# Editing a minibinder against gamma-glutamylcyclotransferase

The surface this binder covers on gamma-glutamylcyclotransferase from Eubacteriales is almost entirely helical, with a small contribution from a loop. It mixes aromatic and aliphatic side chains with charged and polar ones. The binder is a helical miniprotein of 70 residues. All structures and binding effects described here are computed, not measured.

Target sequence: MKKSYKLYAAYGSNMSLKQMARRCPGAKIFGVGVIENYKLTFRGSRRGLANIEKNEGASIPVVLWKITAICEKALDFYEGFPKLYVKKQIPVRFEEEEIEAMTYVMSDRYCNFPVKPSPYYIEMLQQGYESHGIIKDGIFDAVQDIYRELAMKKIYQR

Starting binder: MNLNPEEMEELRPGIKIREDIFEYSKKKGIDVEEQERKHAQALEDLEEGKITLDEFMEKSDELITEIFLQ

Predicted complex (target, then binder):
């Protein structure tokens, strides 16, 4: 039988049950997984948004969603695909197995600009993690990283 | 004080996030006592109109940077 859904791995605001119910009413939770050898970062232009970047030994939690083609089109709109985010297939560790899922990663246009996230965006990420019983330390590790990165950039440019 | 909608949206969660950063940093063994006192003073100054929202946000960013560079 043909699958009628695609797996989507969310590591940002779409981890939130509330946000996904609004954006993609037909999406169903598949489970919580981990993307290995990537870390959470903040990039963009005016405000920092979540991205993931290769980092040996790091990992990030994701929520795996079952989404329909209609849901994917709605997500494309919210993600600013393809200008702000582009799509990638990425392996996700789920219950001792590796499965392939689609995720959004920031486009080349924006992914090299470190930018602090707003307090509202950080709070939204925390709510997403809390909804799934995920400890929030990883969010603050990424917040620490962006503050350090910007401070070092300022020193270097002196 | 006549904050625009974006500024109003950031004020309340911004205070909470800074408190969360202080708690996170203490769990990592970082001494944040001085920064906590300075943040509390800056918030009082904002509430009393002695500094602007922009000045408060800049001070808060400086305090967070001090903590995270330790």

The starting binder lays helix 1 across the target's P119, I122, F140 and D141, while helix 3 meets the target's K116 and the stretch from V143 to A151. Each mutant is made from the best design so far, called the template, and compared with it. Edits are always in the binder.

## I17F

What happens when an isoleucine in helix 1 becomes phenylalanine? Predicted affinity rises sharply with I17F, and this mutant becomes the template. Isoleucine rests against the target's P119 and I122. Phenylalanine keeps both and also reaches F140 and V143, which suggests that the larger ring fills a hydrophobic patch that isoleucine covers only in part.

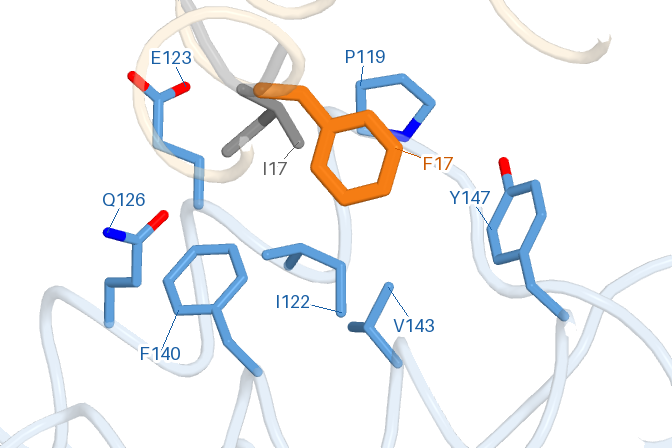
I17F, with the old side chain in gray, the new one in orange, and target residues including P119, I122, F140 and V143 in blue. Each close-up shows one of several predicted models, with close polar atoms joined by dashes; the discussion ignores those that don't recur across predictions.

## K16H

How does histidine compare with the lysine next door? K16H is disfavored by the calculation, so lysine stays. Lysine grazes the target's E123 and Q126, and histidine grazes only E123. These contacts are faint, but a shorter, mostly neutral side chain may be a poorer partner for the acidic E123.

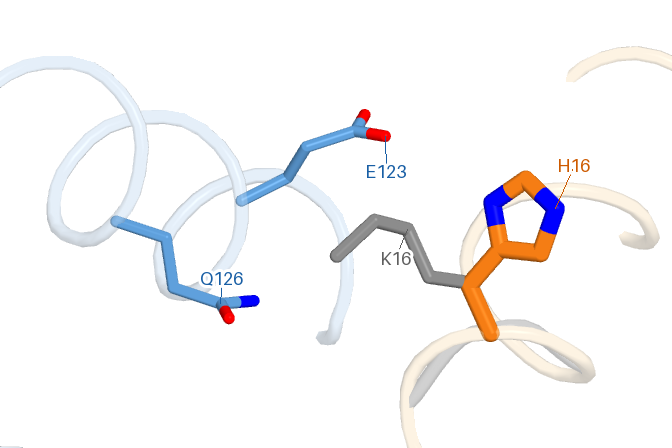
K16H beside the target's E123 and Q126.

## D20E

What does lengthening an acidic side chain on helix 1 do? D20E is predicted to destabilize the complex and is dropped. Both acids lie against the target's F140, but glutamate trades a hydrogen bond to Q126 for a salt bridge with K136. Binder K16 also gains a salt bridge with target E123. The longer chain may fit less well here, despite the new charge pairs.

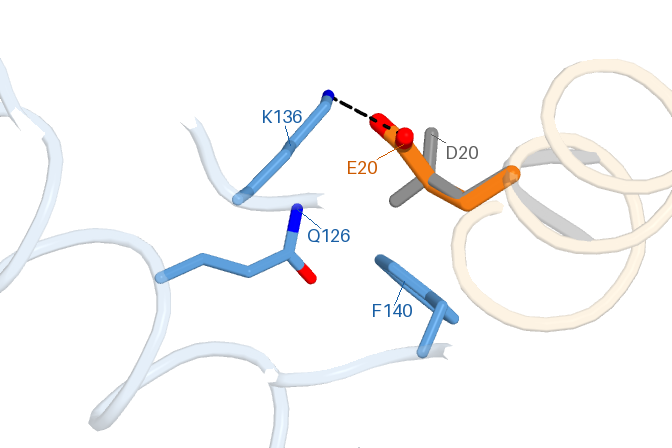
D20E with the target's Q126, K136 and F140.

## I64V

Does it matter if an isoleucine on helix 3 is trimmed by one carbon? I64V leaves predicted affinity about level, and the template stands. Either side chain leans on the target's Y147. Elsewhere, binder P13 picks up target Y120 and binder K16 settles against target E123, without evident benefit.

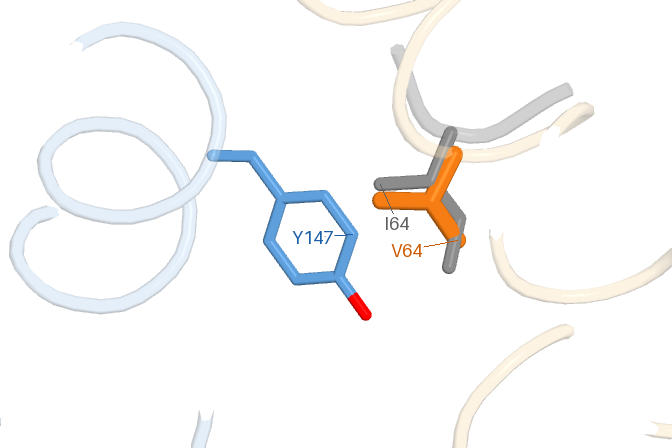
I64V next to the target's Y147.

## F68W

How does a larger aromatic ring fare near the end of helix 3? F68W underperforms badly in silico, and phenylalanine is retained. Both residues contact the target's V143, Q144 and Y147 and form a backbone hydrogen bond to R148, so the contacts do not explain the loss. The bulkier indole may simply fit the space poorly.

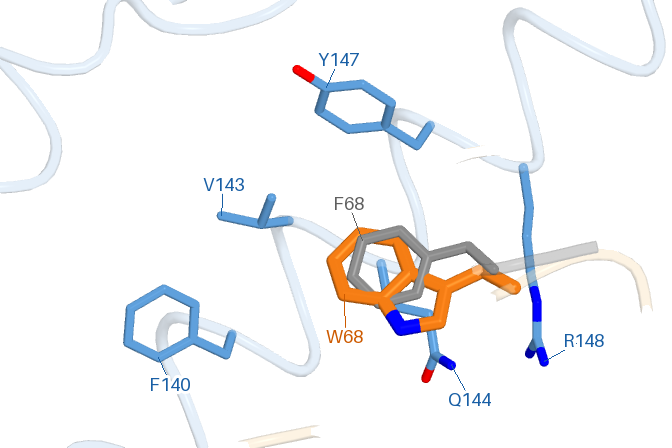
F68W among the target's F140, V143, Q144, Y147 and R148.

## I64T

What if position 64 takes a polar side chain? I64T comes out ahead in the prediction and is carried forward. Threonine still sits against the target's Y147, which now also gains a hydrogen bond from binder R18 and close contact with binder D61. Binder P13 meets target Y120, as it does in the valine mutant.

Valine is about the size of threonine and brings no gain, so the hydroxyl is the likely difference. It may suit the polar groups gathered around Y147.

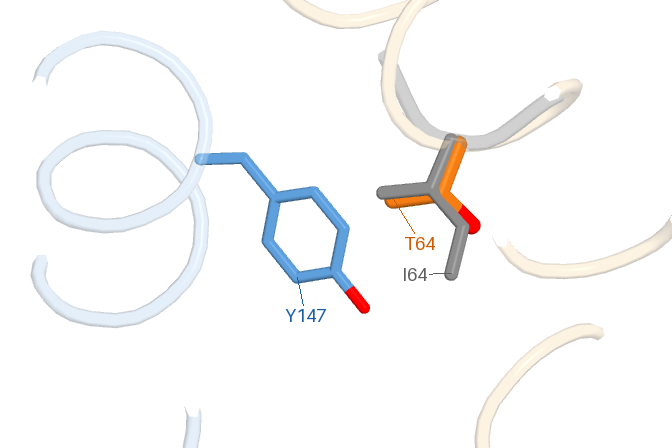
I64T and the target's Y147.

## P13L

What follows from exchanging a proline in helix 1 for leucine? P13L is predicted to stabilize the complex, and it joins I17F and I64T in the template. Proline contacts the target's P119 and Y120, whereas leucine spans Y120 and E123. Binder K16 gains a salt bridge with E123, and binder D61 fits more closely against target K116. Leucine's longer reach and its greater ease in a helix could both contribute.

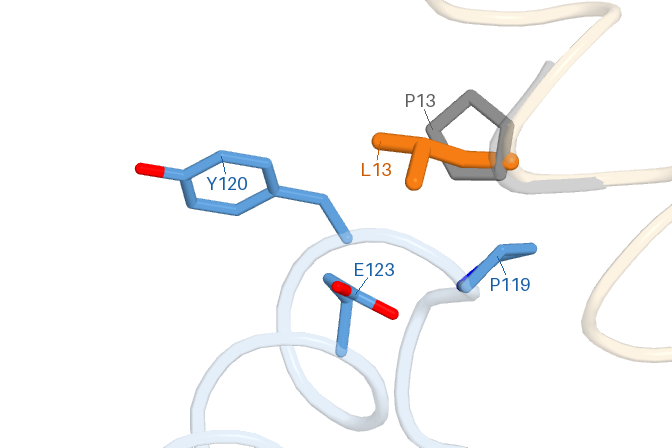
P13L near the target's P119, Y120 and E123.

## F68N

Would a small amide suit position 68? Predicted affinity falls with F68N, which is set aside. Asparagine keeps the contacts with the target's Q144 and Y147 and the backbone hydrogen bond to R148, but loses V143.

Other pairs separate too: binder F17 from target F140, binder L69 from target R148, and binder D20 from target K136, its salt-bridge partner in the current template. The phenyl ring appears to help seat both helices.

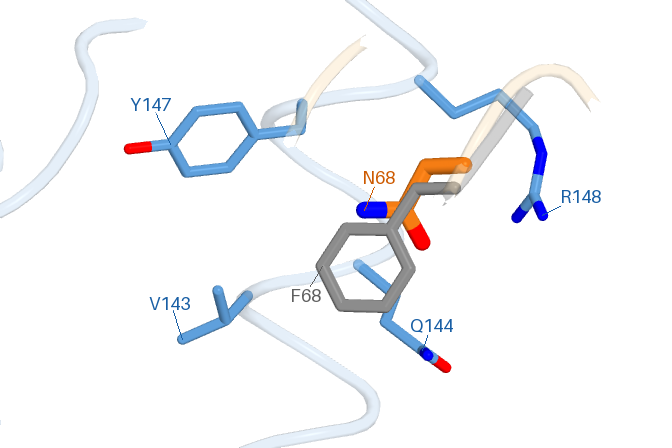
F68N with the target's V143, Q144, Y147 and R148.

## D61S

How does the complex respond when an aspartate on helix 3 becomes serine? The calculation finds little difference with D61S, so the template is kept. Aspartate lies against the target's K116 and Y147, forming a salt bridge with the first and a hydrogen bond with the second. Serine offers only a hydrogen bond to K116, and binder D20 and L69 lose target K136 and R148, respectively. The charge at position 61 seems dispensable.

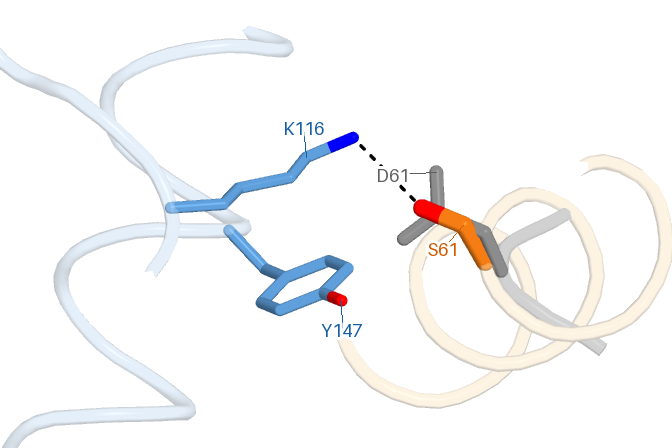
D61S beside the target's K116 and Y147.

## Y24F

What is the effect of removing a tyrosine hydroxyl from helix 1? Y24F roughly ties with the template in silico and is not adopted. The hydrogen bond to the target's D141 disappears, as does the bridge from binder D20 to target K136. The ring still covers the target's F140, D141 and Q144, which is probably the more useful part of its role.

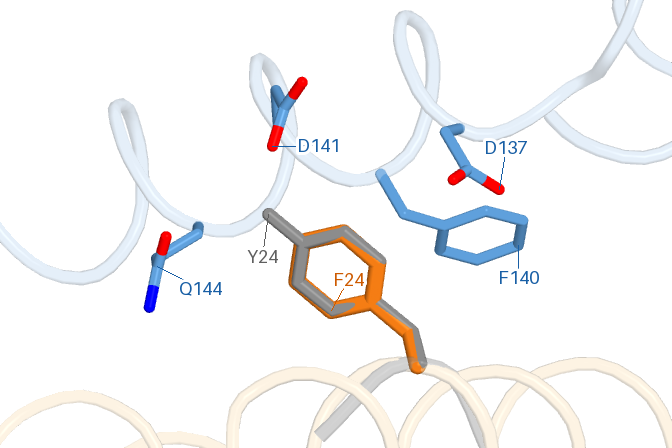
Y24F with the target's D137, F140, D141 and Q144.

## F68I

Is a branched aliphatic side chain a match for position 68? F68I comes out behind in the prediction, and phenylalanine remains. Isoleucine touches the target's Q144, Y147 and R148 but gives up V143 and the backbone hydrogen bond to R148. Binder F17, D20 and L69 lose the same contacts as in the asparagine mutant. Hydrophobicity alone seems insufficient: taken together, the three replacements point to a need for phenylalanine's particular size and shape.

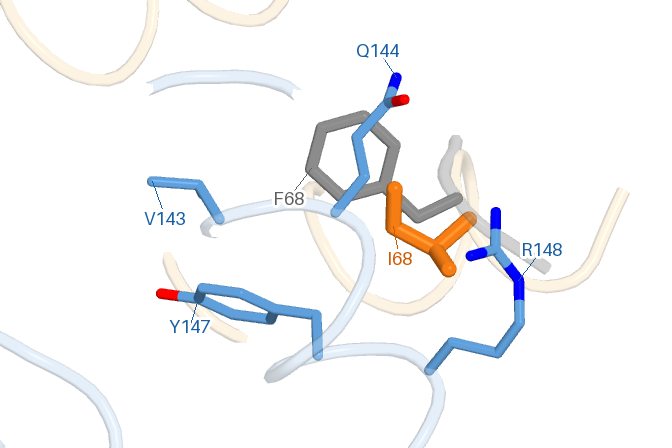
I68 replacing F68, shown with the target's V143, Q144, Y147 and R148.

## I30S

What happens if a loop isoleucine becomes small and polar? Predicted affinity hardly moves with I30S, and the template is unchanged. Isoleucine only brushes the target's Q144, and serine has no lasting contact with the target, so there appears to be little at stake here.

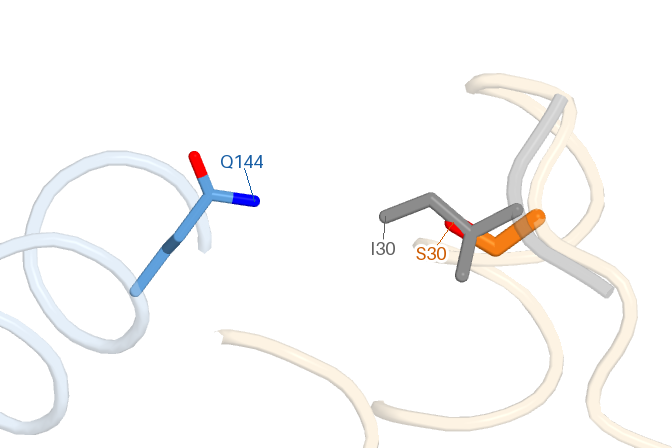
I30S near the target's Q144.

## L69I

Does the branching of a leucine at the end of helix 3 count? L69I is neither favored nor disfavored by the calculation, and leucine stays. Leucine rests on the target's R148 and A151, while isoleucine merely skims A151. Packing at this edge of the interface seems to add little.

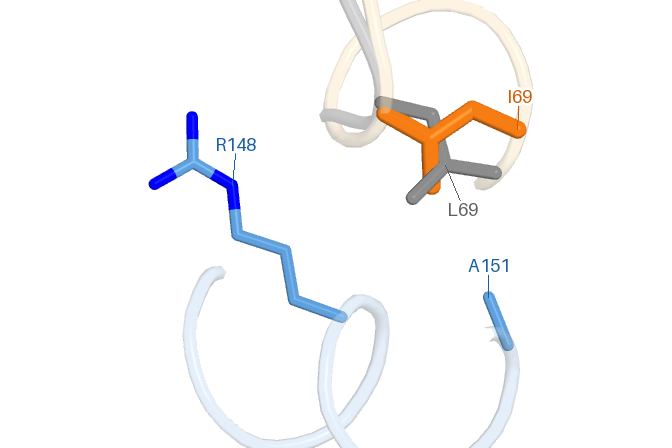
L69I alongside the target's R148 and A151.

## K28N

What about a shorter, neutral residue in place of a lysine late in helix 1? K28N performs much like the template in silico and is not kept. Lysine, paired with the target's D141 in the starting design, now hydrogen-bonds to Q144. Asparagine makes no persistent contact, and binder D20 loses its bridge to target K136. Water may readily compensate for such polar links.

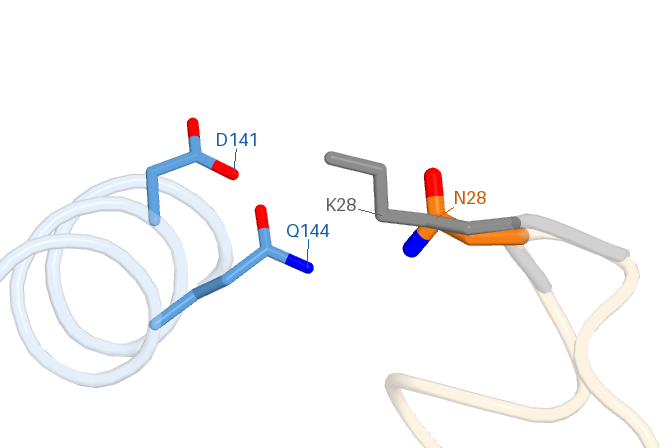
K28N with the target's D141 and Q144.

## D20S

How does position 20 respond to a smaller, uncharged side chain? D20S makes no clear difference to predicted affinity, so aspartate remains. Serine gives up the hydrogen bond to the target's Q126 and the salt bridge with K136, yet stays against F140. Set beside the disfavored glutamate, this suggests that compactness matters more here than negative charge.

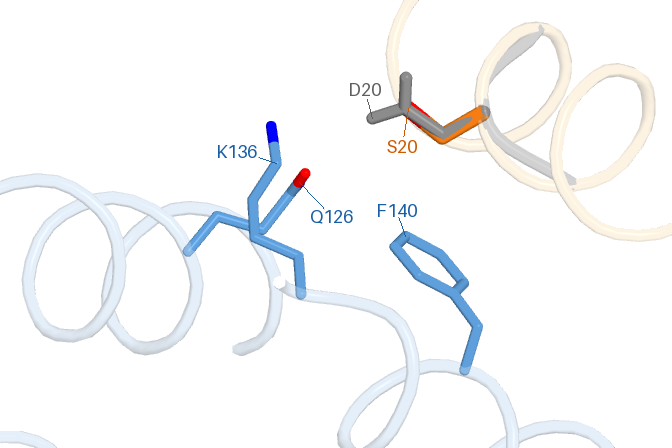
D20S beside the target's Q126, K136 and F140.

## R18P

What comes of replacing an arginine within helix 1 by proline? R18P is predicted to destabilize the complex and is discarded. Arginine hydrogen-bonds to the target's Y147, while proline finds no stable partner. Binder F17 and D61 lose their packing against target F140 and K116, respectively, and binder D20 leaves target K136 and sits near the like-charged E123. Proline cannot donate a backbone hydrogen bond, so a distorted helix could account for these scattered changes.

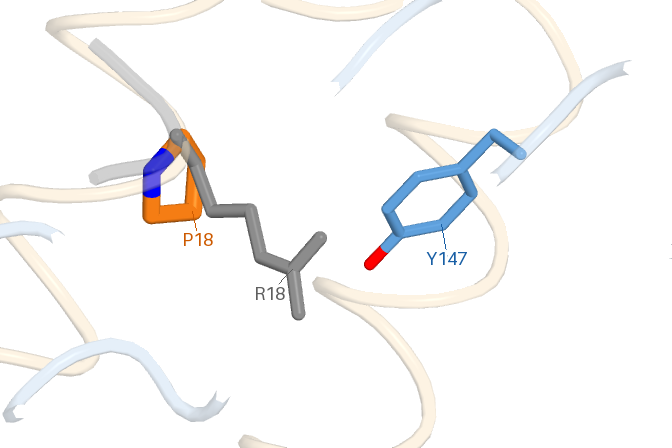
R18P and the target's Y147.

## G14N

Does giving a helix 1 glycine a side chain change anything? G14N comes out about even in the prediction, leaving the template as it is. Glycine and asparagine both make only glancing contact with the target's P119, so the added amide apparently finds nothing to engage.

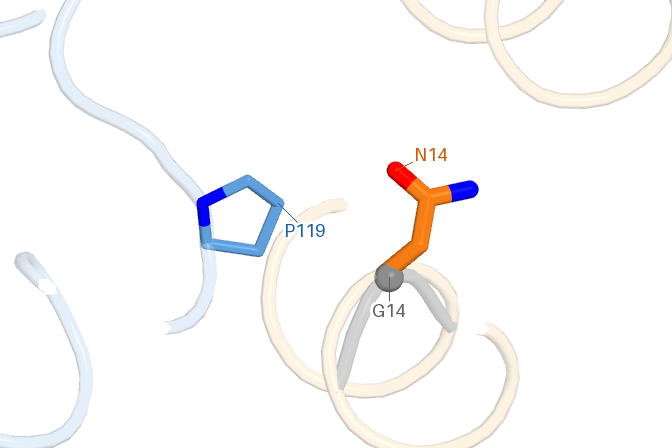
G14N next to the target's P119.

## E23R

What does a charge reversal on helix 1 do? With E23R, predicted affinity stays roughly where it is, and the edit is not carried forward. Neither glutamate nor arginine holds a contact with the target. The bridge from binder D20 to target K136 lapses, again at no apparent cost.

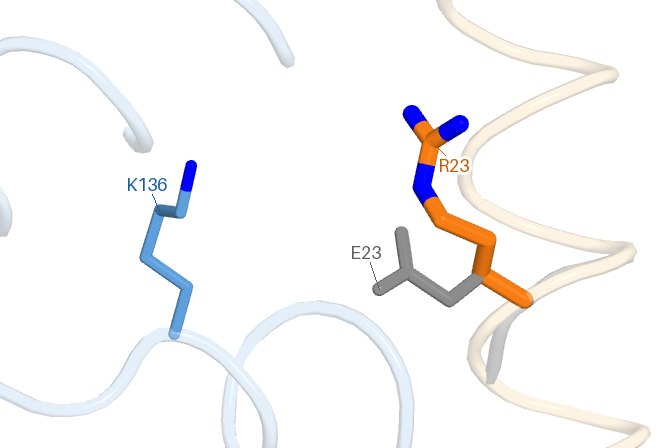
E23R shown with the target's K136.

## F17Y

How does the ring at position 17 fare with a hydroxyl added? The calculation rates F17Y about equal to the template, which keeps phenylalanine. Tyrosine covers the same target residues, P119, I122, F140 and V143, although binder D20 loses its bridge to target K136. The shared aromatic ring is probably what suits this patch.

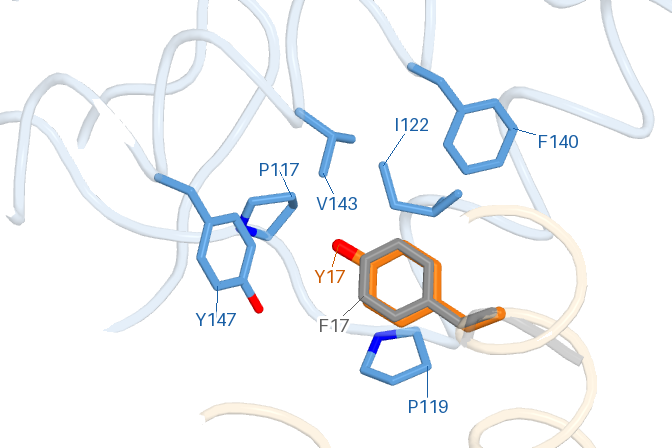
F17Y among target residues including P119, I122, F140 and V143.

## The resulting design

The best design overall is P13L/F17-bearing and has threonine at position 64; written as edits to the start, it is P13L/I17F/I64T. It comes out far ahead of the starting binder in the prediction, and its interface is modelled with confidence.

Final binder: MNLNPEEMEELRLGIKFREDIFEYSKKKGIDVEEQERKHAQALEDLEEGKITLDEFMEKSDELTTEIFLQ

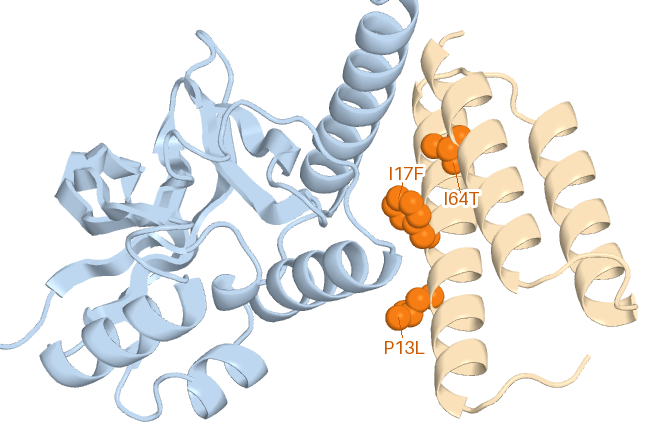
The whole final complex, with the target in pale blue, the binder in pale orange and the side chains changed by P13L/I17F/I64T as orange spheres.

## What this target wants from a binder

The predictions favor an interface carried by two aromatic positions. Binder position 17 does best with phenylalanine or tyrosine, spanning the target's P119, I122, F140 and V143. Binder position 68 prefers phenylalanine, set against the target's V143, Q144 and Y147. Around these, the calculation favors leucine at 13 beside target Y120 and E123, lysine over histidine at 16 near E123, and a small polar threonine at 64 against Y147. A short side chain suffices at 20.

Several salt bridges and hydrogen bonds look less important, since those of binder D20, Y24, K28 and D61 can be given up one residue at a time with little predicted effect. The edits tried at 14, 23, 30 and 69 are similarly neutral. The predictions argue against glutamate at 20, proline at 18, and a smaller or larger replacement for the phenyl ring at 68, above all tryptophan.